User: I have a target, a transfer agent protein from Rhizobiaceae, and a 93-residue minibinder. What surface does the binder cover?

Target: MANSNRGSVSLKAGDKEYTLSFSVNALCELEDAFGMPIQKIGSIFNDAENITVKDVRKLICAALHDHHPEVEINEAGKIATDAGLPSCMEKIGKAFQLAFPEARGNANPRIARSSAR

Starting binder: SAEEELNELEEKTFKEAEEFKEKIKNSKPDNDEILKKAKEFAKEKNKKFEEFEEKNKDDLDEEQENRIEFLKILISFYVLAIVFEVKEKKEKQ

In silico complex, binder last:
Amino acid sequence: MANSNRGSVSLKAGDKEYTLSFSVNALCELEDAFGMPIQKIGSIFNDAENITVKDVRKLICAALHDHHPEVEINEAGKIATDAGLPSCMEKIGKAFQLAFPEARGNANPRIARSSAR
Amino acid sequence: SAEEELNELEEKTFKEAEEFKEKIKNSKPDNDEILKKAKEFAKEKNKKFEEFEEKNKDDLDEEQENRIEFLKILISFYVLAIVFEVKEKKEKQ
């Protein structure tokens, strides 16, 4: 099964299986959820003294909405916990990596805003 | 070229992240120590990307600057995945 949905990753949580991806809409949702450009979101994770489940919840929620638009933030948190936080972060990272290089090399809204500064 | 040097820095950084994972697994630190070491590792690697960006500021184009910010986010996610994996294994023993 060679990536029939380019840019998506499967996450198993209990008996259920979810599809994660970071489309342009998902990246915009991240910026809205954190109230900042995606470049600054990375800085939160680099310099934070505490690793918080609330931040992971925002990441997983945005990654879920491309294929599971009905999932709300509290349910996303439960999904992350059921899948296990290590697995969740690994899959989020993979989905983010898959989303970045092709359609968004130059046109990523976050990248464009960062360069304008 | 700056592009080739950035490719090398990326490869080295993720290779060292894998080595960090093995150190953490072998050292069996407590939760606070794991978080401290992970924070230090992520900060060090992001500093390397920032130093690269400063050294090459006149040679980097917009795409390369954006790629540097992207890589800083990826290394942070990778380190967090390692920390959570190690913490789960210790809690199950």
């Amino acid at each position: 099964m060679a990536n029939s949905n380019r840019g998506s990753v499967s996450l198993k949580a209990g008996d259920k299986e979810y599809t994660l991806s970071f489309s342009v809409n998902a990246l915009c949702e991240l910026e809205d959820a954190f109230g900042m450009p995606i470049q600054k979101i990375g800085s939160i994770f680099n310099d934070a003294e505490n690793i918080t489940v609330k931040d992971v919840r925002k990441l997983i929620c945005a990654a879920l909405h491309d294929h599971h638009p009905e999932v709300e933030i509290n349910e996303a948190g439960k999904i992350a916990t059921d899948a296990g936080l290590p697995s969740c972060m690994e899959k989020i990272g993979k989905a983010f990596q898959l989303a970045f290089p092709e359609a968004r090399g130059n046109a990523n809204p976050r990248i464009a805003r960062s360069s304008a500064r | 070229s700056a592009e080739e040097e950035l490719n090398e820095l990326e490869e080295k950084t993720f290779k060292e992240a894998e080595e960090f994972k093995e150190k953490i697994k072998n050292s069996k630190p407590d939760n606070d120590e794991i978080l401290k070491k992970a924070k230090e590792f992520a900060k060090e690697k992001n500093k390397k990307f920032e130093e690269f960006e400063e050294k090459n500021k006149d040679d980097l184009d917009e795409e390369q600057e954006n790629r540097i910010e992207f890589l800083k986010i990826l290394i942070s996610f990778y380190v967090l995945a390692i920390v959570f994996e190690v913490k789960e294994k210790k809690e199950k023993q």

Model: It covers a largely helical, hydrophobic face that includes the target's Phe45, Met89 and Phe96, with Asn46 and Glu49 along a polar edge. The binder's third helix supplies most of the contact. All structures and outcomes here are computed, and none comes from a binding measurement.

User: The first step changes the binder's Ile73 to Tyr and Glu88 to Asp, both in the third helix. Does this favour or disfavour binding?

Model: It is predicted to disfavour binding. In the starting design, our incumbent, Ile73 rests against the target's Gly42 and Phe96, and Glu88 against Pro86. The variant cannot be placed reliably, so its contacts are unknown. Tyrosine may be too bulky here, but the two mutations cannot be separated.

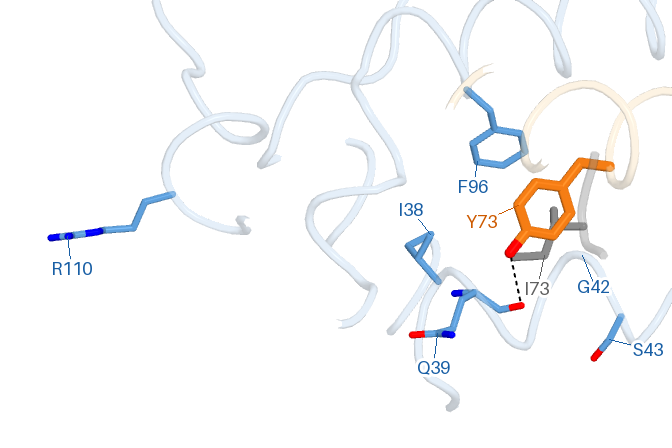
Ile73 to Tyr near the target's Ile38, Gly42 and Phe96, with the old side chain gray, the new one orange and target residues blue. Throughout, dashed lines are the polar contacts of just the one model drawn; only those that persist from model to model count as bonds in the text.

User: Characterise the outcome of Ala81 to Leu, in the same helix.

Model: Impaired binding is predicted. Ala81 lies against the target's Met89, and the leucine variant has no dependable pose. The helices probably approach too closely here for a larger side chain.

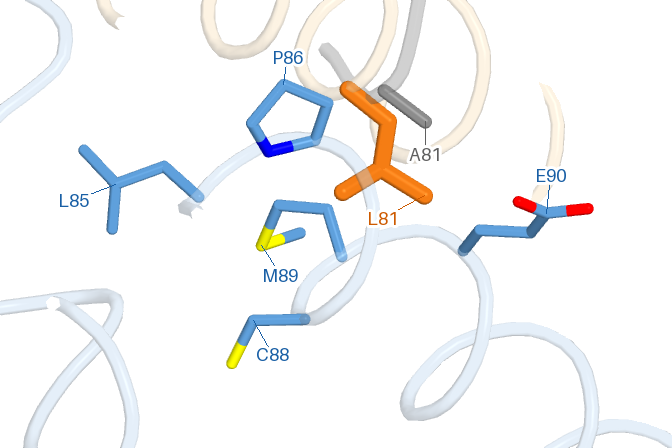
Ala81 to Leu, laid onto the earlier pose, near the target's Pro86, Met89 and Glu90.

User: Will the target be bound less tightly after Phe77 to Tyr?

Model: Yes, less tightly, by prediction. The binder's Phe77 sits at the centre of the interface, among the target's Phe45, Leu59, Met89, Ile92, Gly93 and Phe96. The tyrosine variant's placement is uncertain, but burying a hydroxyl in such an oily pocket would plausibly be costly.

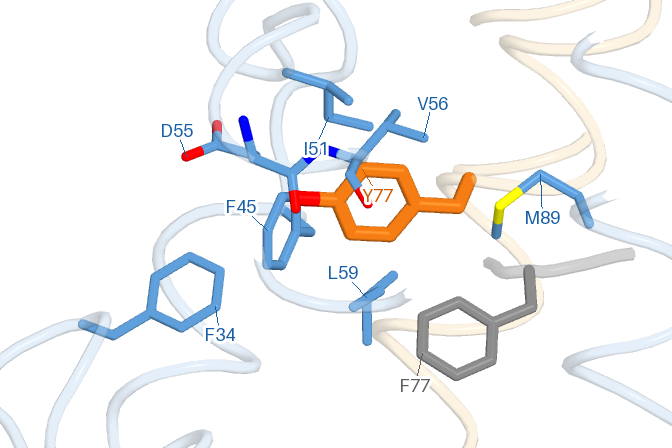
Phe77 to Tyr among the target's Phe45, Val56, Leu59 and Met89.

User: Does Phe84 to Tyr sacrifice binding strength?

Model: Yes, predicted strength is sacrificed. The binder's Phe84 occupies a patch formed by the target's Ile51, Val56, Leu85, Pro86 and Met89. Again no trustworthy pose emerges. None of those side chains offers the hydroxyl a good partner, which may explain the loss.

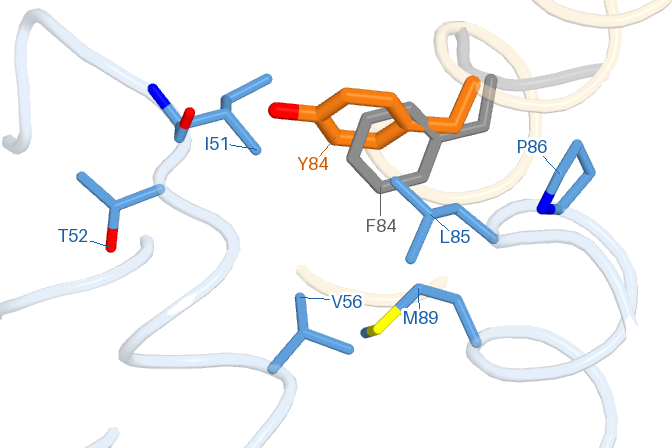
Phe84 to Tyr, laid onto the earlier pose, near the target's Ile51, Val56, Leu85 and Met89.

User: Comment on whether Val83 to Lys, next door, favours binding.

Model: It favours binding in the model and becomes the incumbent. Val83 makes no lasting contact, whereas the longer lysine reaches the target's Ala48 and hydrogen-bonds to its backbone. The pose also shifts: the binder's Phe14 meets Gln97 and Phe100, and its Asn66 bonds to Gln39. Meanwhile the binder's Asn46 leaves the target's Asn46, and Lys39 stops resting against Glu49. The gain may reflect this reseating as much as the new bond.

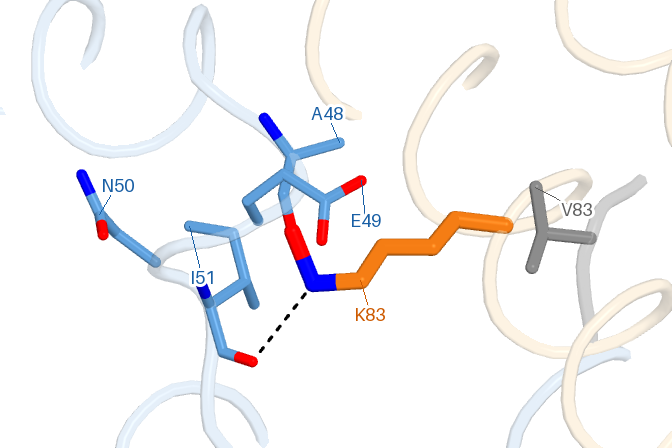
Val83 to Lys beside the target's Ala48, Glu49 and Ile51.

User: How would you characterise Glu10 to Gln, in the first helix?

Model: Greatly improved binding is predicted, and this is the new incumbent. Glu10 only grazes the target's Phe100 and Glu102. Glutamine settles against Phe100, and the binder's Tyr78 gains contact with Gly93. Removing a negative charge near an aromatic ring and another glutamate probably lets this helix sit closer.

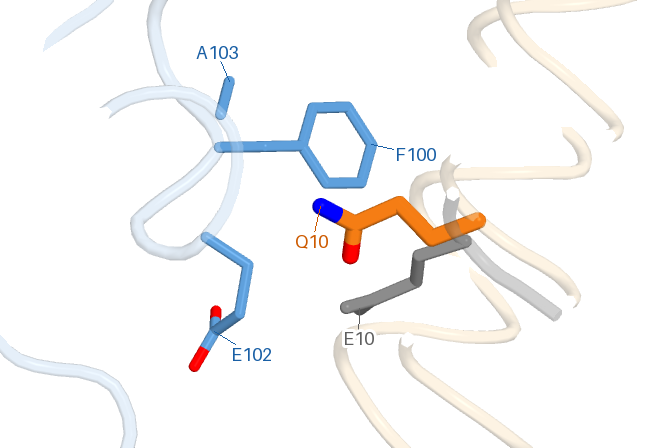
Glu10 to Gln near the target's Phe100, Glu102 and Ala103.

User: Is the target held less tightly after Asn7 to Ser, in the first helix, together with Lys83 to Glu?

Model: No, about equally tightly in the prediction, so the incumbent stays. Asn7 brushes the target's Asn106, while serine contacts Ala103. Glu83 touches Ala48 but loses the bond that Lys83 by now makes to the backbone of Glu49. The binder's Arg67 also gains Pro101. Either that bond is dispensable or the gains offset it.

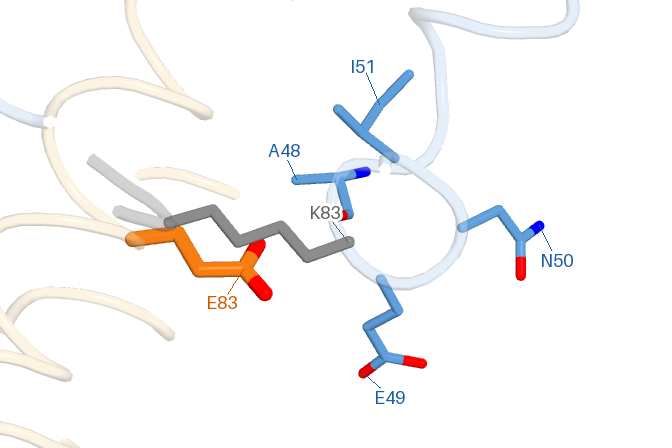
Lys83 to Glu beside the target's Ala48, Glu49 and Asn50.

User: Does Glu63 to Tyr, early in the third helix, cost binding strength?

Model: Yes, the predicted loss is large, and the mutation is dropped. Glu63 has no stable partner, while tyrosine hydrogen-bonds to the target's Glu102 and touches Pro109 and Ala112. However, the binder's Gln10 and Phe14 both lose Phe100, and Phe14 loses Gln97. The new peripheral contacts seem to displace more valuable ones.

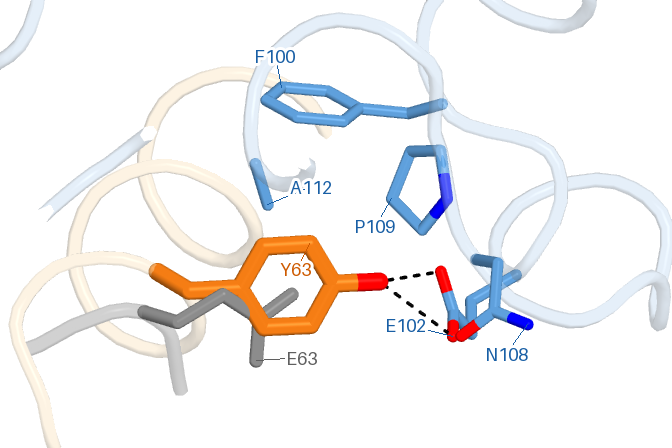
Glu63 to Tyr near the target's Phe100, Glu102, Pro109 and Ala112.

User: Does Lys39 to Ser, in the second helix, favour or disfavour binding?

Model: It disfavours binding in the model and is not kept. In the incumbent, Lys39 again lies against the target's Glu49 and forms a salt bridge with it. Serine is short and uncharged and makes no persistent contact, which suggests the charge pair matters.

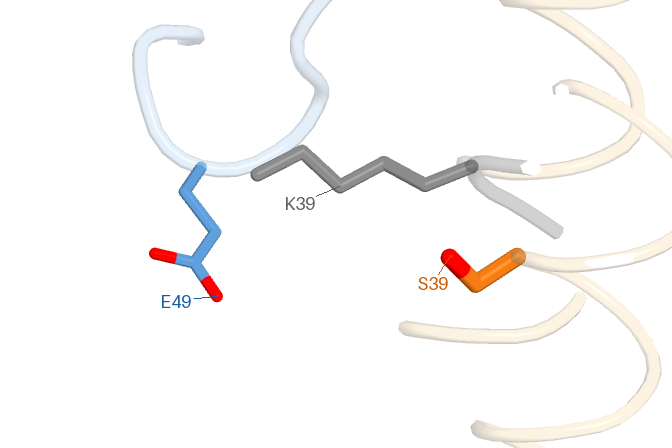
Lys39 to Ser opposite the target's Glu49.

User: Characterise Glu11 to Leu, in the first helix, with Ser76 to Ala, in the third.

Model: The prediction is impaired binding, so neither is kept. Position 11 merely skims the target, at Ala103 before and Glu102 after. Ala76 retains serine's contact with Phe45 but cannot hydrogen-bond to the target's Asn46, and the binder's Tyr78 loses Gly93. The missing hydroxyl is a plausible cause, though it is not tested alone.

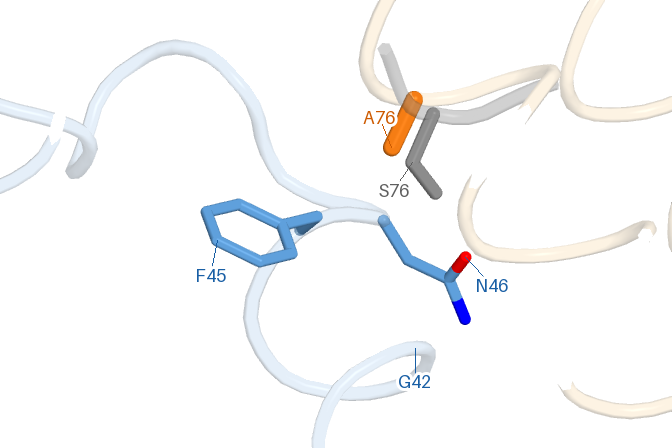
Ser76 to Ala near the target's Gly42, Phe45 and Asn46.

User: Will binding be looser after Lys39 to Leu, Ile73 to Val and Lys83 to Gln?

Model: Yes, it is expected to be much looser, and the incumbent stands. Leu39 gives up the Glu49 salt bridge and hardly reaches Ala48. Gln83 touches Ala48 but loses the backbone bond, and Val73 keeps Gly42 and Phe96 but loses Ile38. Elsewhere the binder's Lys21 gains Glu90, while Arg67 loses Phe100 and Phe70 loses Leu27. The serine result makes the broken salt bridge a likely contributor.

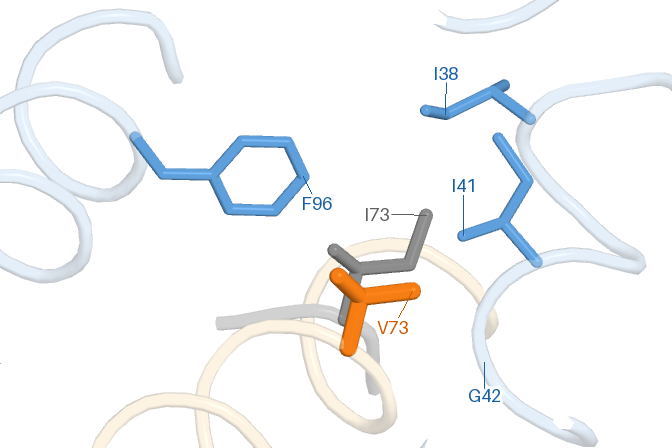
Ile73 to Val near the target's Ile38, Gly42 and Phe96.

User: Do Ile73 to Val, Phe84 to Leu and Lys87 to Leu, all in the third helix, sacrifice strength?

Model: No, predicted strength is roughly preserved, and the incumbent is unchanged. Val73 holds the target's Ile38 and Phe96 but not Gly42. Leu84 keeps the ring's contacts with Val56, Leu85, Pro86 and Met89, and neither residue at 87 engages the target. The pose shifts, bringing the binder's Ser76 to Gly42 and Lys83 to Ile51 and the Phe45 backbone, while Tyr78 loses Gly93. Smaller hydrophobic side chains appear tolerable at 73 and 84.

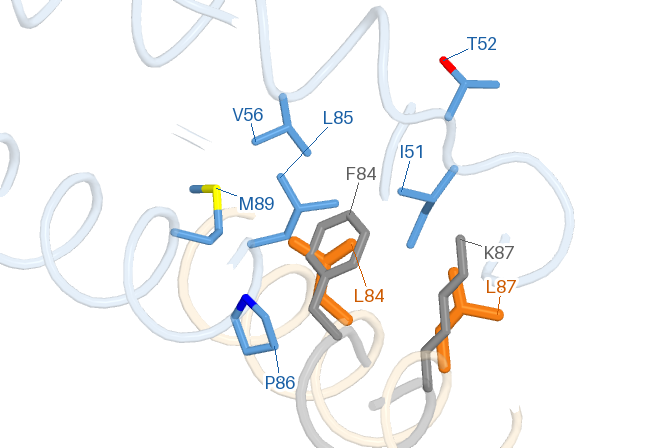
Phe84 to Leu and Lys87 to Leu near the target's Ile51, Val56, Leu85 and Met89.

User: Comment on Ala42 to Gln, in the second helix, combined with Ile73 to Val and Glu85 to Ala.

Model: The combination is predicted to favour binding and becomes the incumbent. Ala42 has no regular contact, whereas glutamine just reaches the target's Phe45 and Asn46. Val73 keeps Gly42 and Phe96 without Ile38, and Ala85 touches Pro86 as glutamate does. The binder's Arg67 gains Pro101, and Phe70 loses Leu27. Removing an acid near the target's Glu90 might help, but no single mutation can be credited.

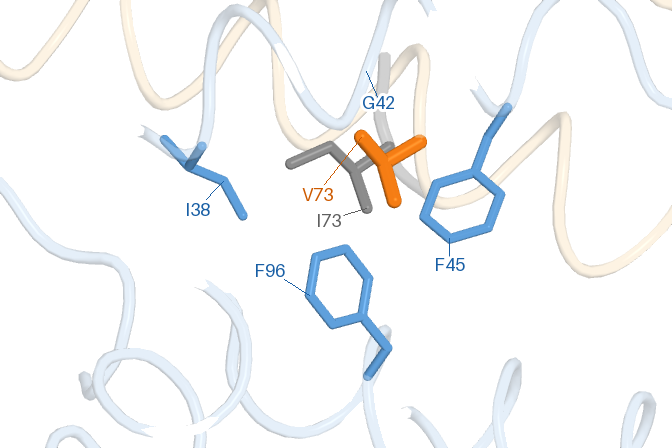
Ile73 to Val beside the target's Gly42, Phe45 and Phe96.

User: What is the outcome of Phe70 to Lys with Phe84 to Leu, both in the third helix?

Model: Improved binding is predicted, and both enter the incumbent. Lys70 keeps the ring's contacts with the target's Ile38, Phe96 and Phe100, presumably through its hydrocarbon stem, but loses Ile111. Leu84 exchanges Val56 for Ile51. The binder's Val73 gains Gln39, Leu74 gains Phe100, and Ser76 moves from Phe45 to Gly42. Slimmer side chains may let the helix settle better, though their separate shares are unknown.

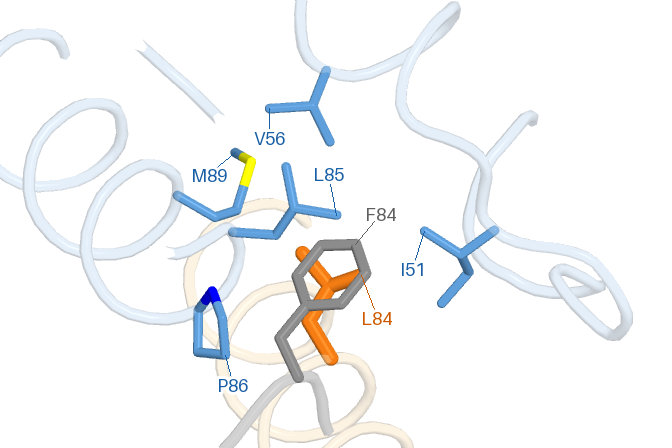
Phe84 to Leu among the target's Ile51, Leu85, Pro86 and Met89.

User: Will the target be bound less tightly after Glu4 to Asp, near the binder's amino terminus?

Model: No, about equally tightly in the model, and it is not adopted. Neither side chain holds a contact with the target, and the charge stays the same.

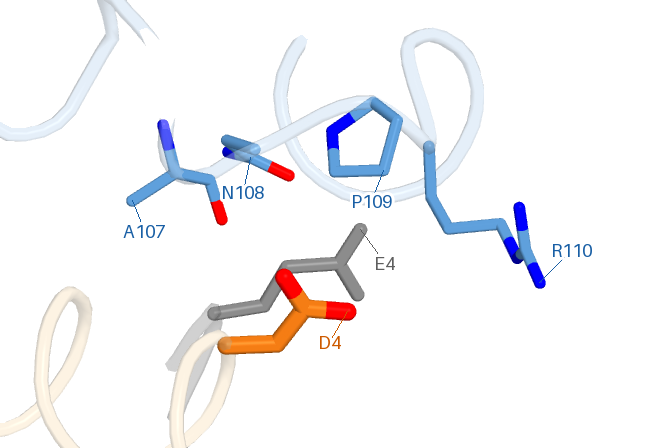
Glu4 to Asp, with the target's Ala107, Asn108, Pro109 and Arg110.

User: Does Ile68 to Val, in the third helix, give up any strength?

Model: No, computed strength is essentially preserved, and the incumbent stays. Neither residue engages the target. The binder's Lys83 loses its bond to the Phe45 backbone, apparently at little cost.

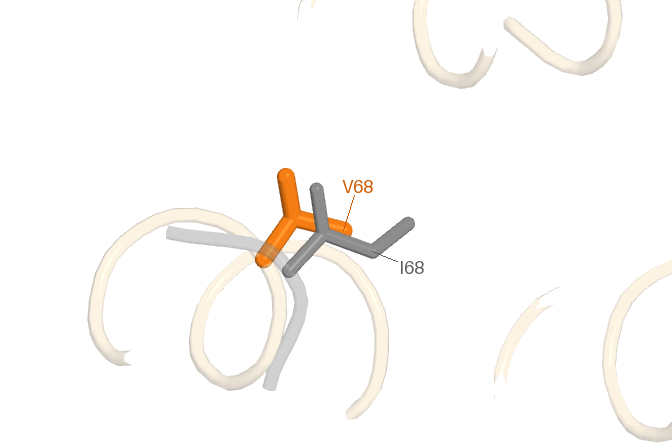
Ile68 to Val, with no target residue close enough to draw.

User: Does Lys87 to Leu, on its own, favour or disfavour binding?

Model: It does neither in the prediction, so lysine stays. In the incumbent, the binder's Lys87 hydrogen-bonds to the backbone of the target's Ile51. Leucine loses this, and Val73 loses Gln39. A bond at the rim may be worth little because water can replace it.

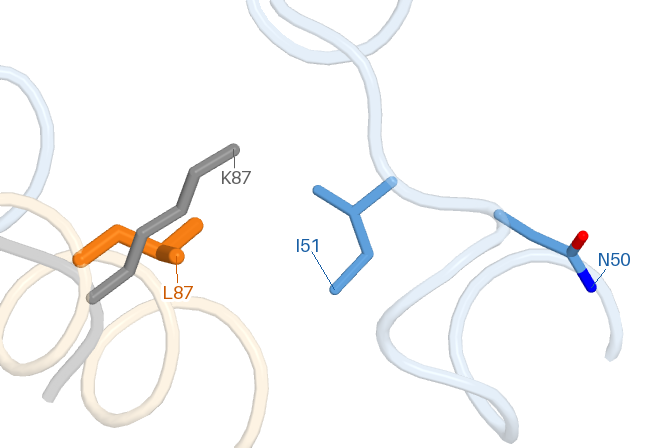
Lys87 to Leu near the target's Asn50 and Ile51.

User: Characterise Glu4 to Asp and Lys87 to Leu together with Lys89 to Arg, late in the third helix.

Model: Binding is predicted to be about unchanged, and none is carried forward. Positions 4 and 89 remain out of steady contact, while Leu87 trades the Ile51 bond for a faint brush with the target's Ala48. This agrees with the separate steps at 4 and 87.

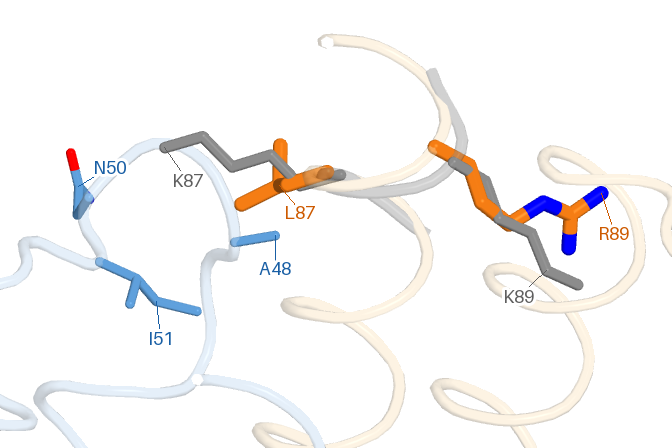
Lys87 to Leu and Lys89 to Arg, with the target's Ala48, Asn50 and Ile51.

User: Which design comes out best overall?

Model: The one carrying Glu10 to Gln, Ala42 to Gln, Phe70 to Lys, Ile73 to Val, Val83 to Lys, Phe84 to Leu and Glu85 to Ala. It is predicted to bind far better than the start, with a confidently modelled interface.

Final binder: SAEEELNELQEKTFKEAEEFKEKIKNSKPDNDEILKKAKEFQKEKNKKFEEFEEKNKDDLDEEQENRIEKLKVLISFYVLAIKLAVKEKKEKQ

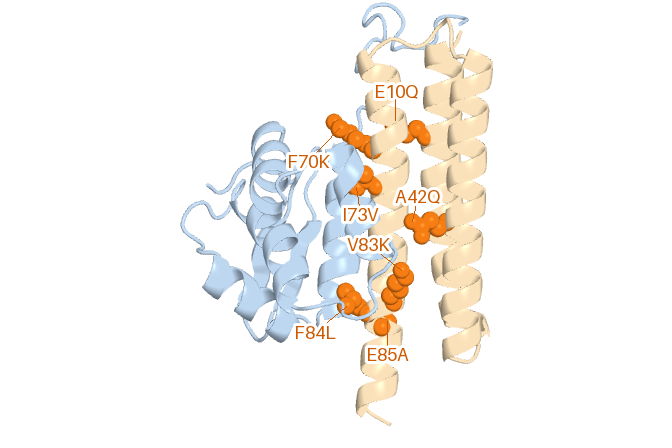
The final complex, with the target pale blue, the binder pale orange and the side chains that differ from the start as orange spheres.

User: What does this target want from a binder?

Model: The predictions favour a close-fitting hydrophobic stripe on the binder's third helix. Phe77 fills the central pocket, flanked by Leu74 and Leu80, with a small alanine at 81. Valine suffices at 73, as does leucine at 84, and lysine can cover the target's Phe96 and Phe100 from position 70.

Around that core, they favour neutral Gln10 and aromatic Phe14 against the target's Phe100, and a long polar side chain such as Lys83 by the loop leading to Ile51. Lys39 is worth keeping opposite the target's Glu49, although that salt bridge is not evident in the final model, and Ser76 is the safer choice over alanine. Positions 4, 68, 87 and 89 tolerate the substitutions tried.

They disfavour tyrosine at 77 or 84, extra bulk at 81 and possibly 73, and peripheral additions such as Tyr63 that cost the first helix its hold on the target's Phe100.